Substitutions in a minibinder against the flagellar assembly factor FliW

The binder covers a surface of bacterial FliW that spans helices, strands and several loops, including the C-terminal tail, and mixes nonpolar side chains with charged and polar groups. All structures and binding effects described here are inferred by computation, not observed.

Target sequence: MEPLMATAAVAMKGRSEAREATARASRHLQVVRFGQTEGLDVANSDVVTFEQGLVGMEHLRQFTIVADQRLAPCAWLQSLEDPSLAFVVIAPTMIQPDYAAEIGGDDAYQLELEDPDDADIWSIVTIVGDPRLSTVNLLAPVIVNRKRGIGKQVILSDARYSLRHPLLSTGS

Starting sequence of the 78-residue binder: EKIKFKDLSKIEDPKELEKALEEEVKKGAKEAKKIKKMFGDSPSYNYLISILFAFILLEKTGGKFNPDSLYKLIDKFI

This is the structural model for those sequences.
Amino acid sequence: MEPLMATAAVAMKGRSEAREATARASRHLQVVRFGQTEGLDVANSDVVTFEQGLVGMEHLRQFTIVADQRLAPCAWLQSLEDPSLAFVVIAPTMIQPDYAAEIGGDDAYQLELEDPDDADIWSIVTIVGDPRLSTVNLLAPVIVNRKRGIGKQVILSDARYSLRHPLLSTGS
Amino acid sequence: EKIKFKDLSKIEDPKELEKALEEEVKKGAKEAKKIKKMFGDSPSYNYLISILFAFILLEKTGGKFNPDSLYKLIDKFI
């Protein structure tokens, strides 16, 4: 199909408003999942902008968090600018139930957070060839303001949290 | 000791690849059982273990095996 041609036609006034709204509201990506290409439709309202990018990848600023039944309770943090790039993320309370990210005033300002309940908190998982050695980054969570579509990777100053916390542990 | 899986990336025949992968999944099942005894057994943990083995084993196929089919094999044995 030619979604780009349909999108171009949608830019013209008076055409199918449902098609136009859908075209304005979404992008289609060819992403990589488990080494194979899959289609992904991303609503514009699901785009999260990281003004400073991610640590080590500051040039990538547009992401979306994608649920995938195969990955539950994890999700994909998918780059829109590099469709071959996605991170596996998990809510850190799944690993450490008493996890609490203290968001400093500067970070809260940049995230435009008015209510702490609007913040979704994700931790990036690193998978390696021995699953017992896989880790989760509890020190630098990815924080998303759901209402604003703004994200920031925040390095916490809490000594309890590790960059390379074992993913498989009994709550240590 | 270290968990080691065979490199399956040079297997071209899909039926041969599936059989070889099934053997590696069964090896993973033995290791997963040890991991569950070491770290506890819960539904959330079991899904994490399955995800970890899926990523590892799919890499060993060079990305040539269907991920949904791999998850079915993993769910059967792990």

Each mutant of the binder is compared with its parent, the best design up to that point.

(1) Histidine replaces loop residue Asn66, whose contacts are unknown because the starting design has no reliable placement on FliW. Computed binding goes down. The mutant cannot be placed reliably either, so the cause is unclear.

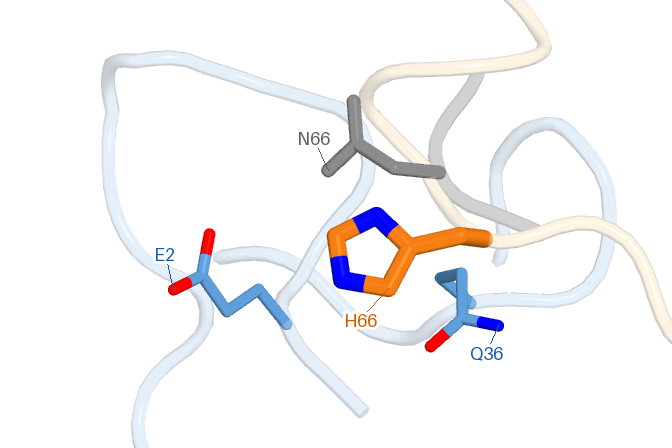
Histidine in place of Asn66, with target Glu2 and Gln36; close-ups show the old side chain gray, the new one orange and target residues blue. Dashes in these pictures mark polar contacts in a single prediction; the description keeps to bonds found in a majority of the models.

(2) Asparagine takes the place of Gly63, in the same loop and also without known partners. The mutant is predicted to bind worse. Its placement is uncertain, but the loop may need the backbone freedom of glycine.

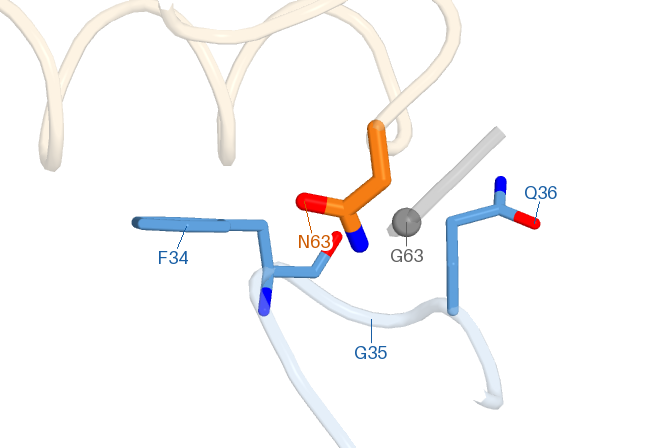
Asparagine in place of Gly63, with target Phe34, Gly35 and Gln36.

(3) Leucine replaces Tyr47 in helix 2, exchanging a hydroxyl-bearing ring for a smaller, wholly nonpolar group. This mutant comes out behind in the prediction, with no dependable contacts to explain why.

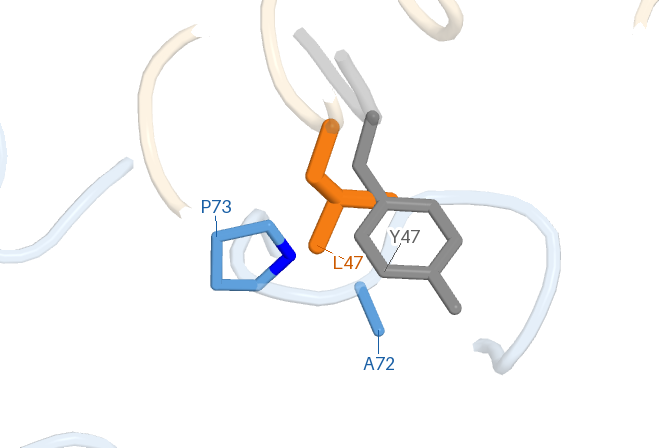
Leucine in place of Tyr47, with target Ala72 and Pro73.

(4) Alanine in place of Ile49, in helix 2, accompanies tyrosine in place of loop residue Phe65. The modelled interaction gets weaker. The complex remains ill-defined, and neither substitution can be singled out.

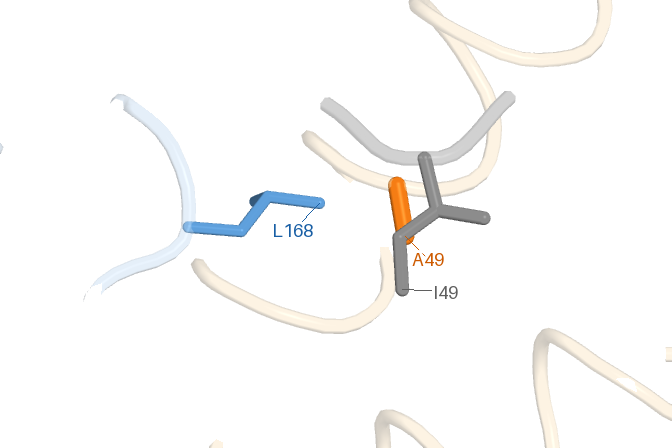
Alanine in place of Ile49, with target Leu168.

(5) Tyrosine in place of Ile56 puts a larger, partly polar side chain on helix 2. The mutant is inferior by the score, and its position on FliW is too uncertain to suggest a reason.

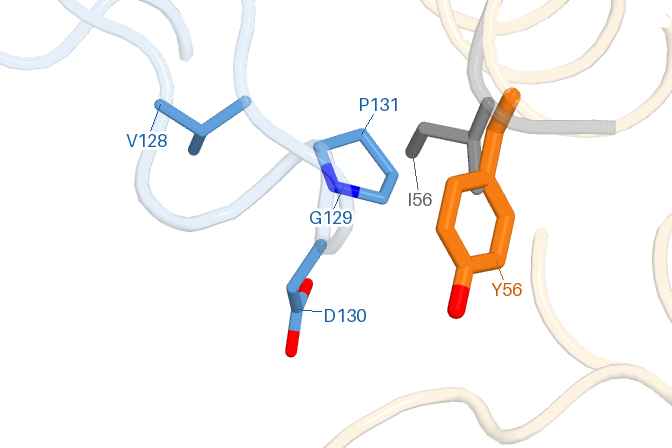
Tyrosine in place of Ile56, with target Val128 through Pro131.

(6) Threonine replaces Phe55 in helix 2, and arginine replaces Pro67 in helix 3. Computed binding drops. Both substitutions make nonpolar positions polar, a possible cause that the unsettled model cannot confirm.

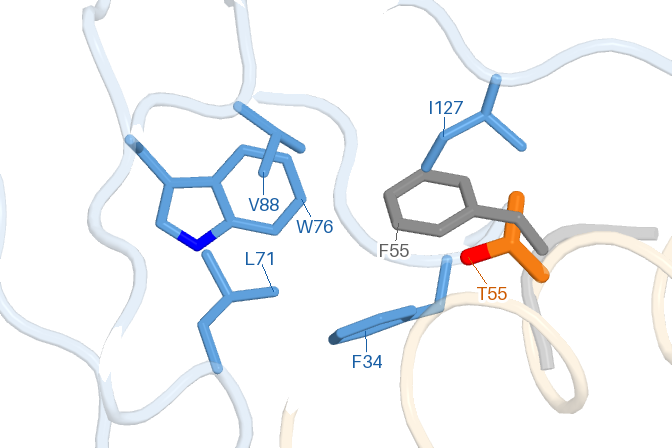
Threonine in place of Phe55, with target Phe34, Leu71, Trp76, Val88 and Ile127.

(7) Tryptophan replaces Ile3 in the N-terminal loop, and alanine replaces Tyr45 in helix 2. Predicted binding is about the same, and the starting design remains the parent. The placement is still unresolved, and opposing effects cannot be excluded.

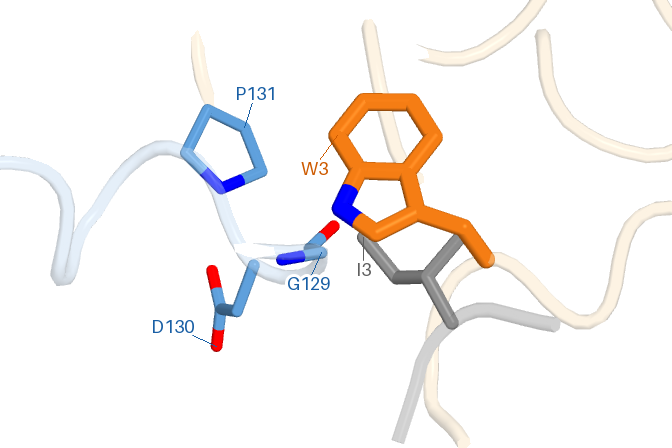
Tryptophan in place of Ile3, with the old binder laid onto the new pose beside target Gly129, Asp130 and Pro131.

(8) Glutamine replaces Tyr47, which has no established contacts. The modelled interaction gets far stronger, and this mutant becomes the parent. The binder now has a defined position, with Gln47 hydrogen bonding to the backbone of target Arg70 and resting against target Pro73. Since leucine fares worse here, the gain probably reflects the polar amide and not simply removal of the ring.

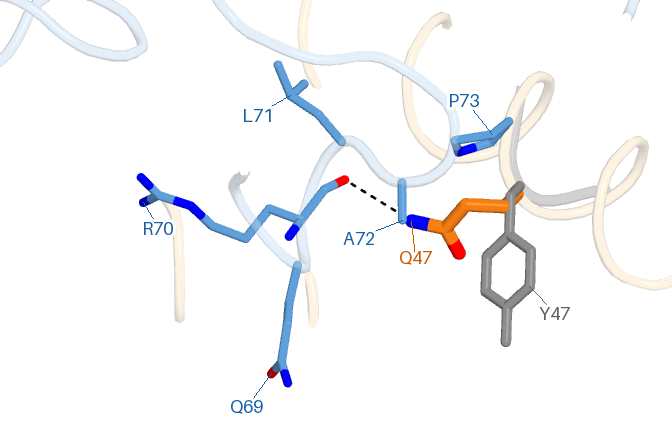
Glutamine in place of Tyr47, with target Gln69 through Pro73.

(9) Arginine replaces Ser42, a loop residue with no lasting target contact, and isoleucine replaces Ser44 of helix 2, which only grazes target Pro73 and Met94. Computed binding goes up sharply, and both substitutions are carried forward. Arg42 hydrogen bonds to the backbone of target Met94 and Ile95, while Ile44 lies against target Pro73 and Met94, although binder Ile56 loses target Val128. The long reach of arginine and the nonpolar bulk of isoleucine may both help, but their shares are unknown.

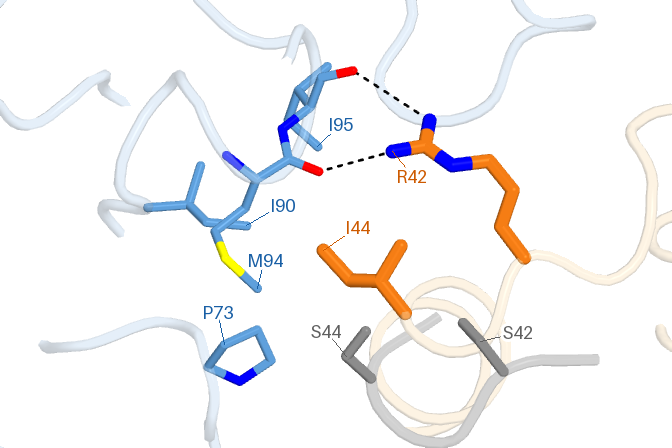
Isoleucine in place of Ser44 and arginine in place of Ser42, with target Pro73, Ile90, Met94 and Ile95.

(10) Glutamine replaces Phe39 of helix 1, which contacts target Arg132, Leu168 and Ser169, and leucine replaces Phe55, which sits among target Phe34, Leu71, Trp76, Val88 and Ile127. The mutant is predicted to bind far worse. Of these partners, Gln39 keeps only Ser169, adding a hydrogen bond to its backbone, and Leu55 no longer reaches Trp76 or Val88. Elsewhere, contacts form with target Asp130 and Arg132, while others with target Gln36 and Arg70 disappear. Reduced aromatic packing is the likely cost, though it cannot be assigned to either site alone.

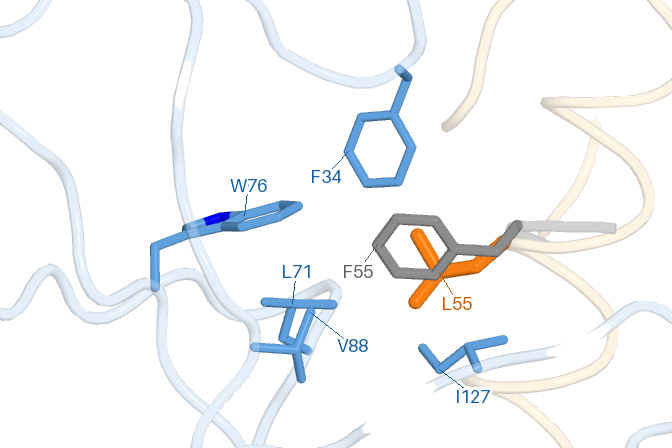
Leucine in place of Phe55, with target Phe34, Leu71, Trp76, Val88 and Ile127.

(11) In the loops, arginine replaces Lys2, which brushes target Asp130 and Arg132, and valine replaces Lys64, which brushes target Gln36. The pair comes out behind in the prediction. Both new side chains remain marginal, but binder Gly63 loses its backbone hydrogen bond to target Gln36, perhaps because the adjacent branched valine alters the loop.

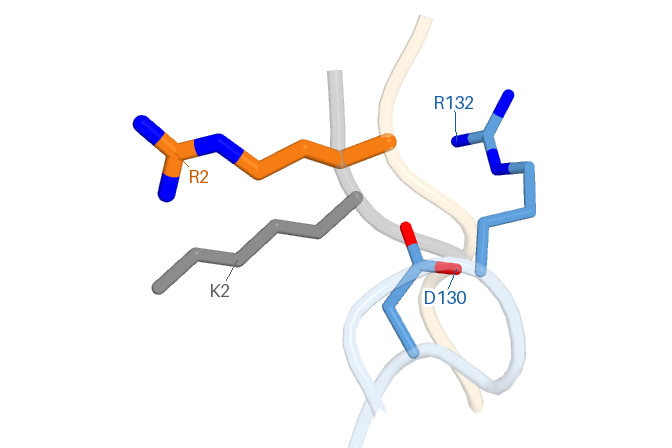
Arginine in place of Lys2, with target Asp130 and Arg132.

(12) Valine replaces Tyr45, which leans on target Leu168 and hydrogen bonds to the backbone of target Ser169. The mutant is superior by the score and becomes the parent. Val45 hardly reaches target Leu168 and Thr170, but binder Arg42 gains hydrogen bonds to the backbone and side chain of Thr170, and binder Ile35 meets target Pro131. The smaller residue may let the target's tail approach Arg42, a partner absent when alanine occupies position 45 in mutant 7.

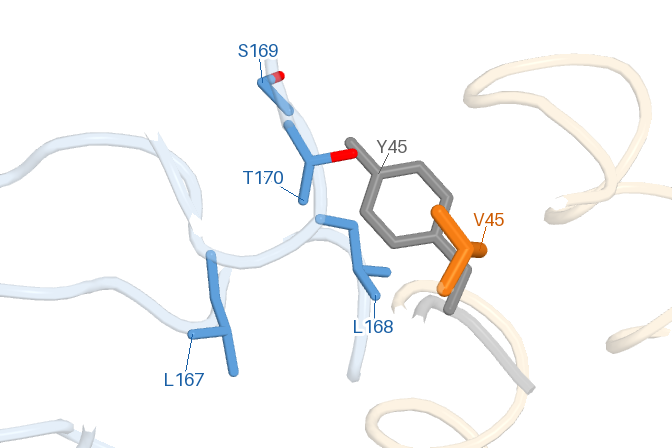
Valine in place of Tyr45, with target Leu167 through Thr170.

(13) Leucine replaces Phe53 of helix 2, which touches target Pro131. Computed binding is essentially unchanged, and the parent stays. Leu53 has no stable target contact and binder Ile35 also leaves Pro131, but binder Ile49 and Leu52 meet target Leu168 and Ser134, respectively, which may compensate.

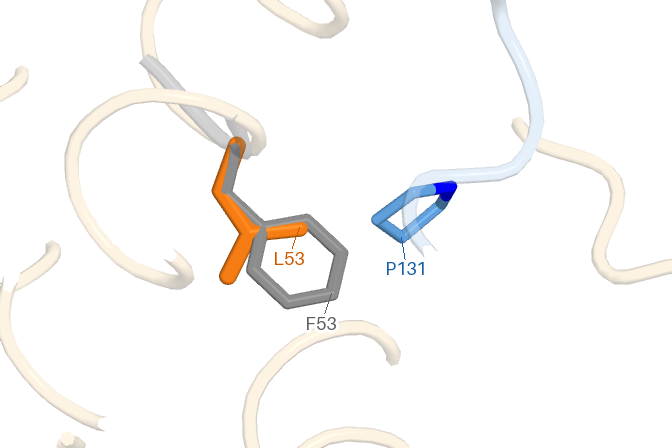
Leucine in place of Phe53, with target Pro131.

(14) Leucine takes the place of Ile49, which just reaches target Leu168. The prediction puts this mutant about level with the parent, which is retained. Leu49 sits more closely against Leu168 and binder Leu52 meets target Ser134, gains possibly offset by lost packing between binder Arg42 and target Thr170.

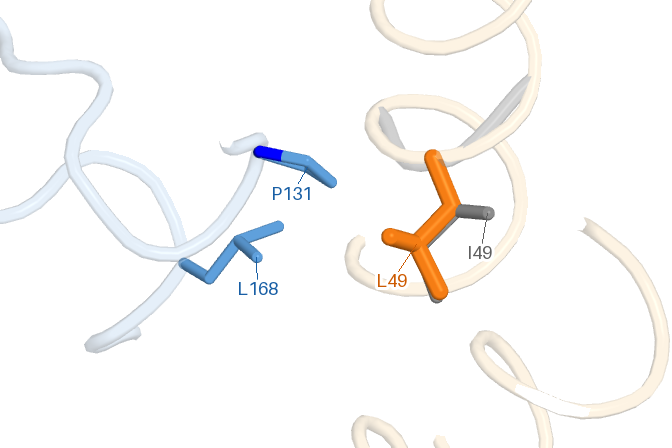
Leucine in place of Ile49, with target Pro131 and Leu168.

(15) Tyrosine in place of Phe39 adds a hydroxyl to the ring lying against target Arg132, Leu168 and Ser169. The modelled interaction is about as strong as before, and the substitution is not kept. Tyr39 loses Arg132 but holds the other two, and several contacts shift elsewhere, including loss of the salt bridge between binder Asp68 and target Arg70. The retained ring seems to preserve enough packing.

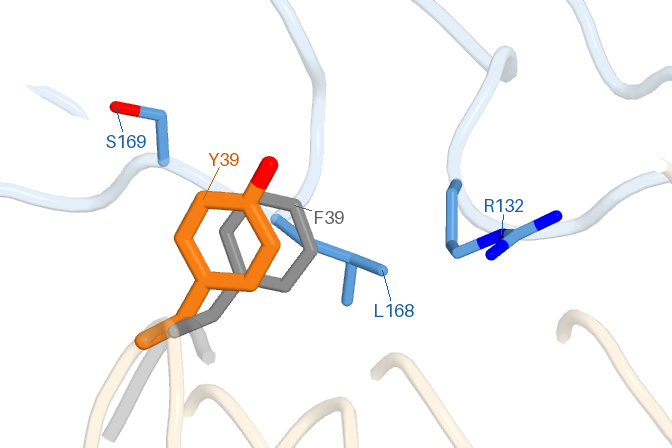
Tyrosine in place of Phe39, with target Arg132, Leu168 and Ser169.

(16) Methionine in place of Phe39 offers a flexible chain to the same target patch. The mutant is predicted to bind worse. Met39 only skims target Leu168, binder Ile35 shifts from target Pro131 to Leu168, and binder Leu52 meets target Ser134. The Asp68 salt bridge is again lost, but since that also happens with tyrosine, the missing ring is the likelier cause.

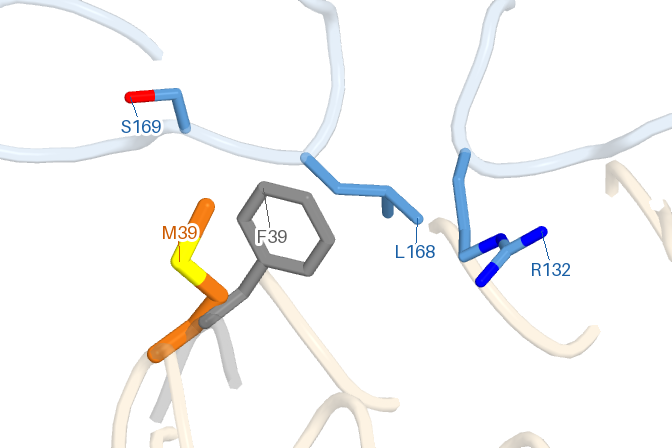
Methionine in place of Phe39, with target Arg132, Leu168 and Ser169.

The best design overall is mutant 12, carrying Arg42, Ile44, Val45 and Gln47. It is predicted to bind far better than the starting design, through a confidently modelled interface.

Final sequence: EKIKFKDLSKIEDPKELEKALEEEVKKGAKEAKKIKKMFGDRPIVNQLISILFAFILLEKTGGKFNPDSLYKLIDKFI

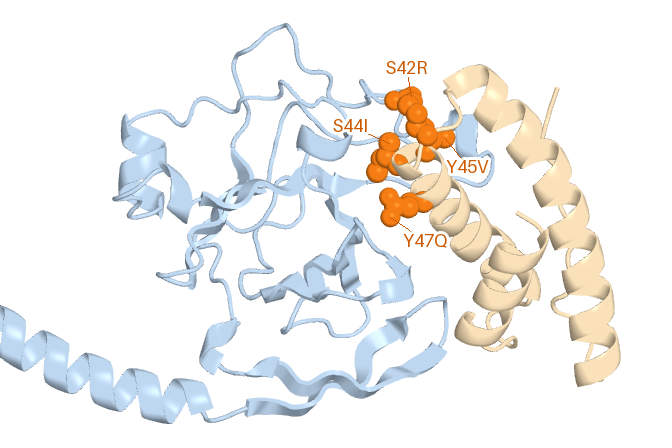
The whole final complex, with FliW pale blue, the binder pale orange and the side chains that differ from the start as orange spheres.

The predictions favor a binder that presents a nonpolar face of helix 2 to FliW. In the final model, binder Phe55 sits among target Phe34, Leu71, Trp76, Val88 and Ile127, and binder Leu48, Ile51, Leu52, Ile56 and Leu58 extend that face. Position 39 favors an aromatic ring, phenylalanine or tyrosine, against target Leu168 and Ser169, whereas positions 49 and 53 tolerate leucine.

Around this core, the predictions favor glutamine at 47 beside target Pro73, compact valine at 45, and arginine at 42 together with isoleucine at 44, both reaching target Thr170. The backbone of binder Gly63 and Phe65 hydrogen bonds to target Gln36, and binder Asp68 and Tyr71 engage target Arg70. The predictions argue against tyrosine or leucine at 47, methionine at 39, removing the rings at 39 and 55 together, and altering the loop from 63 to 66, where every mutant tried, single or paired, comes out behind.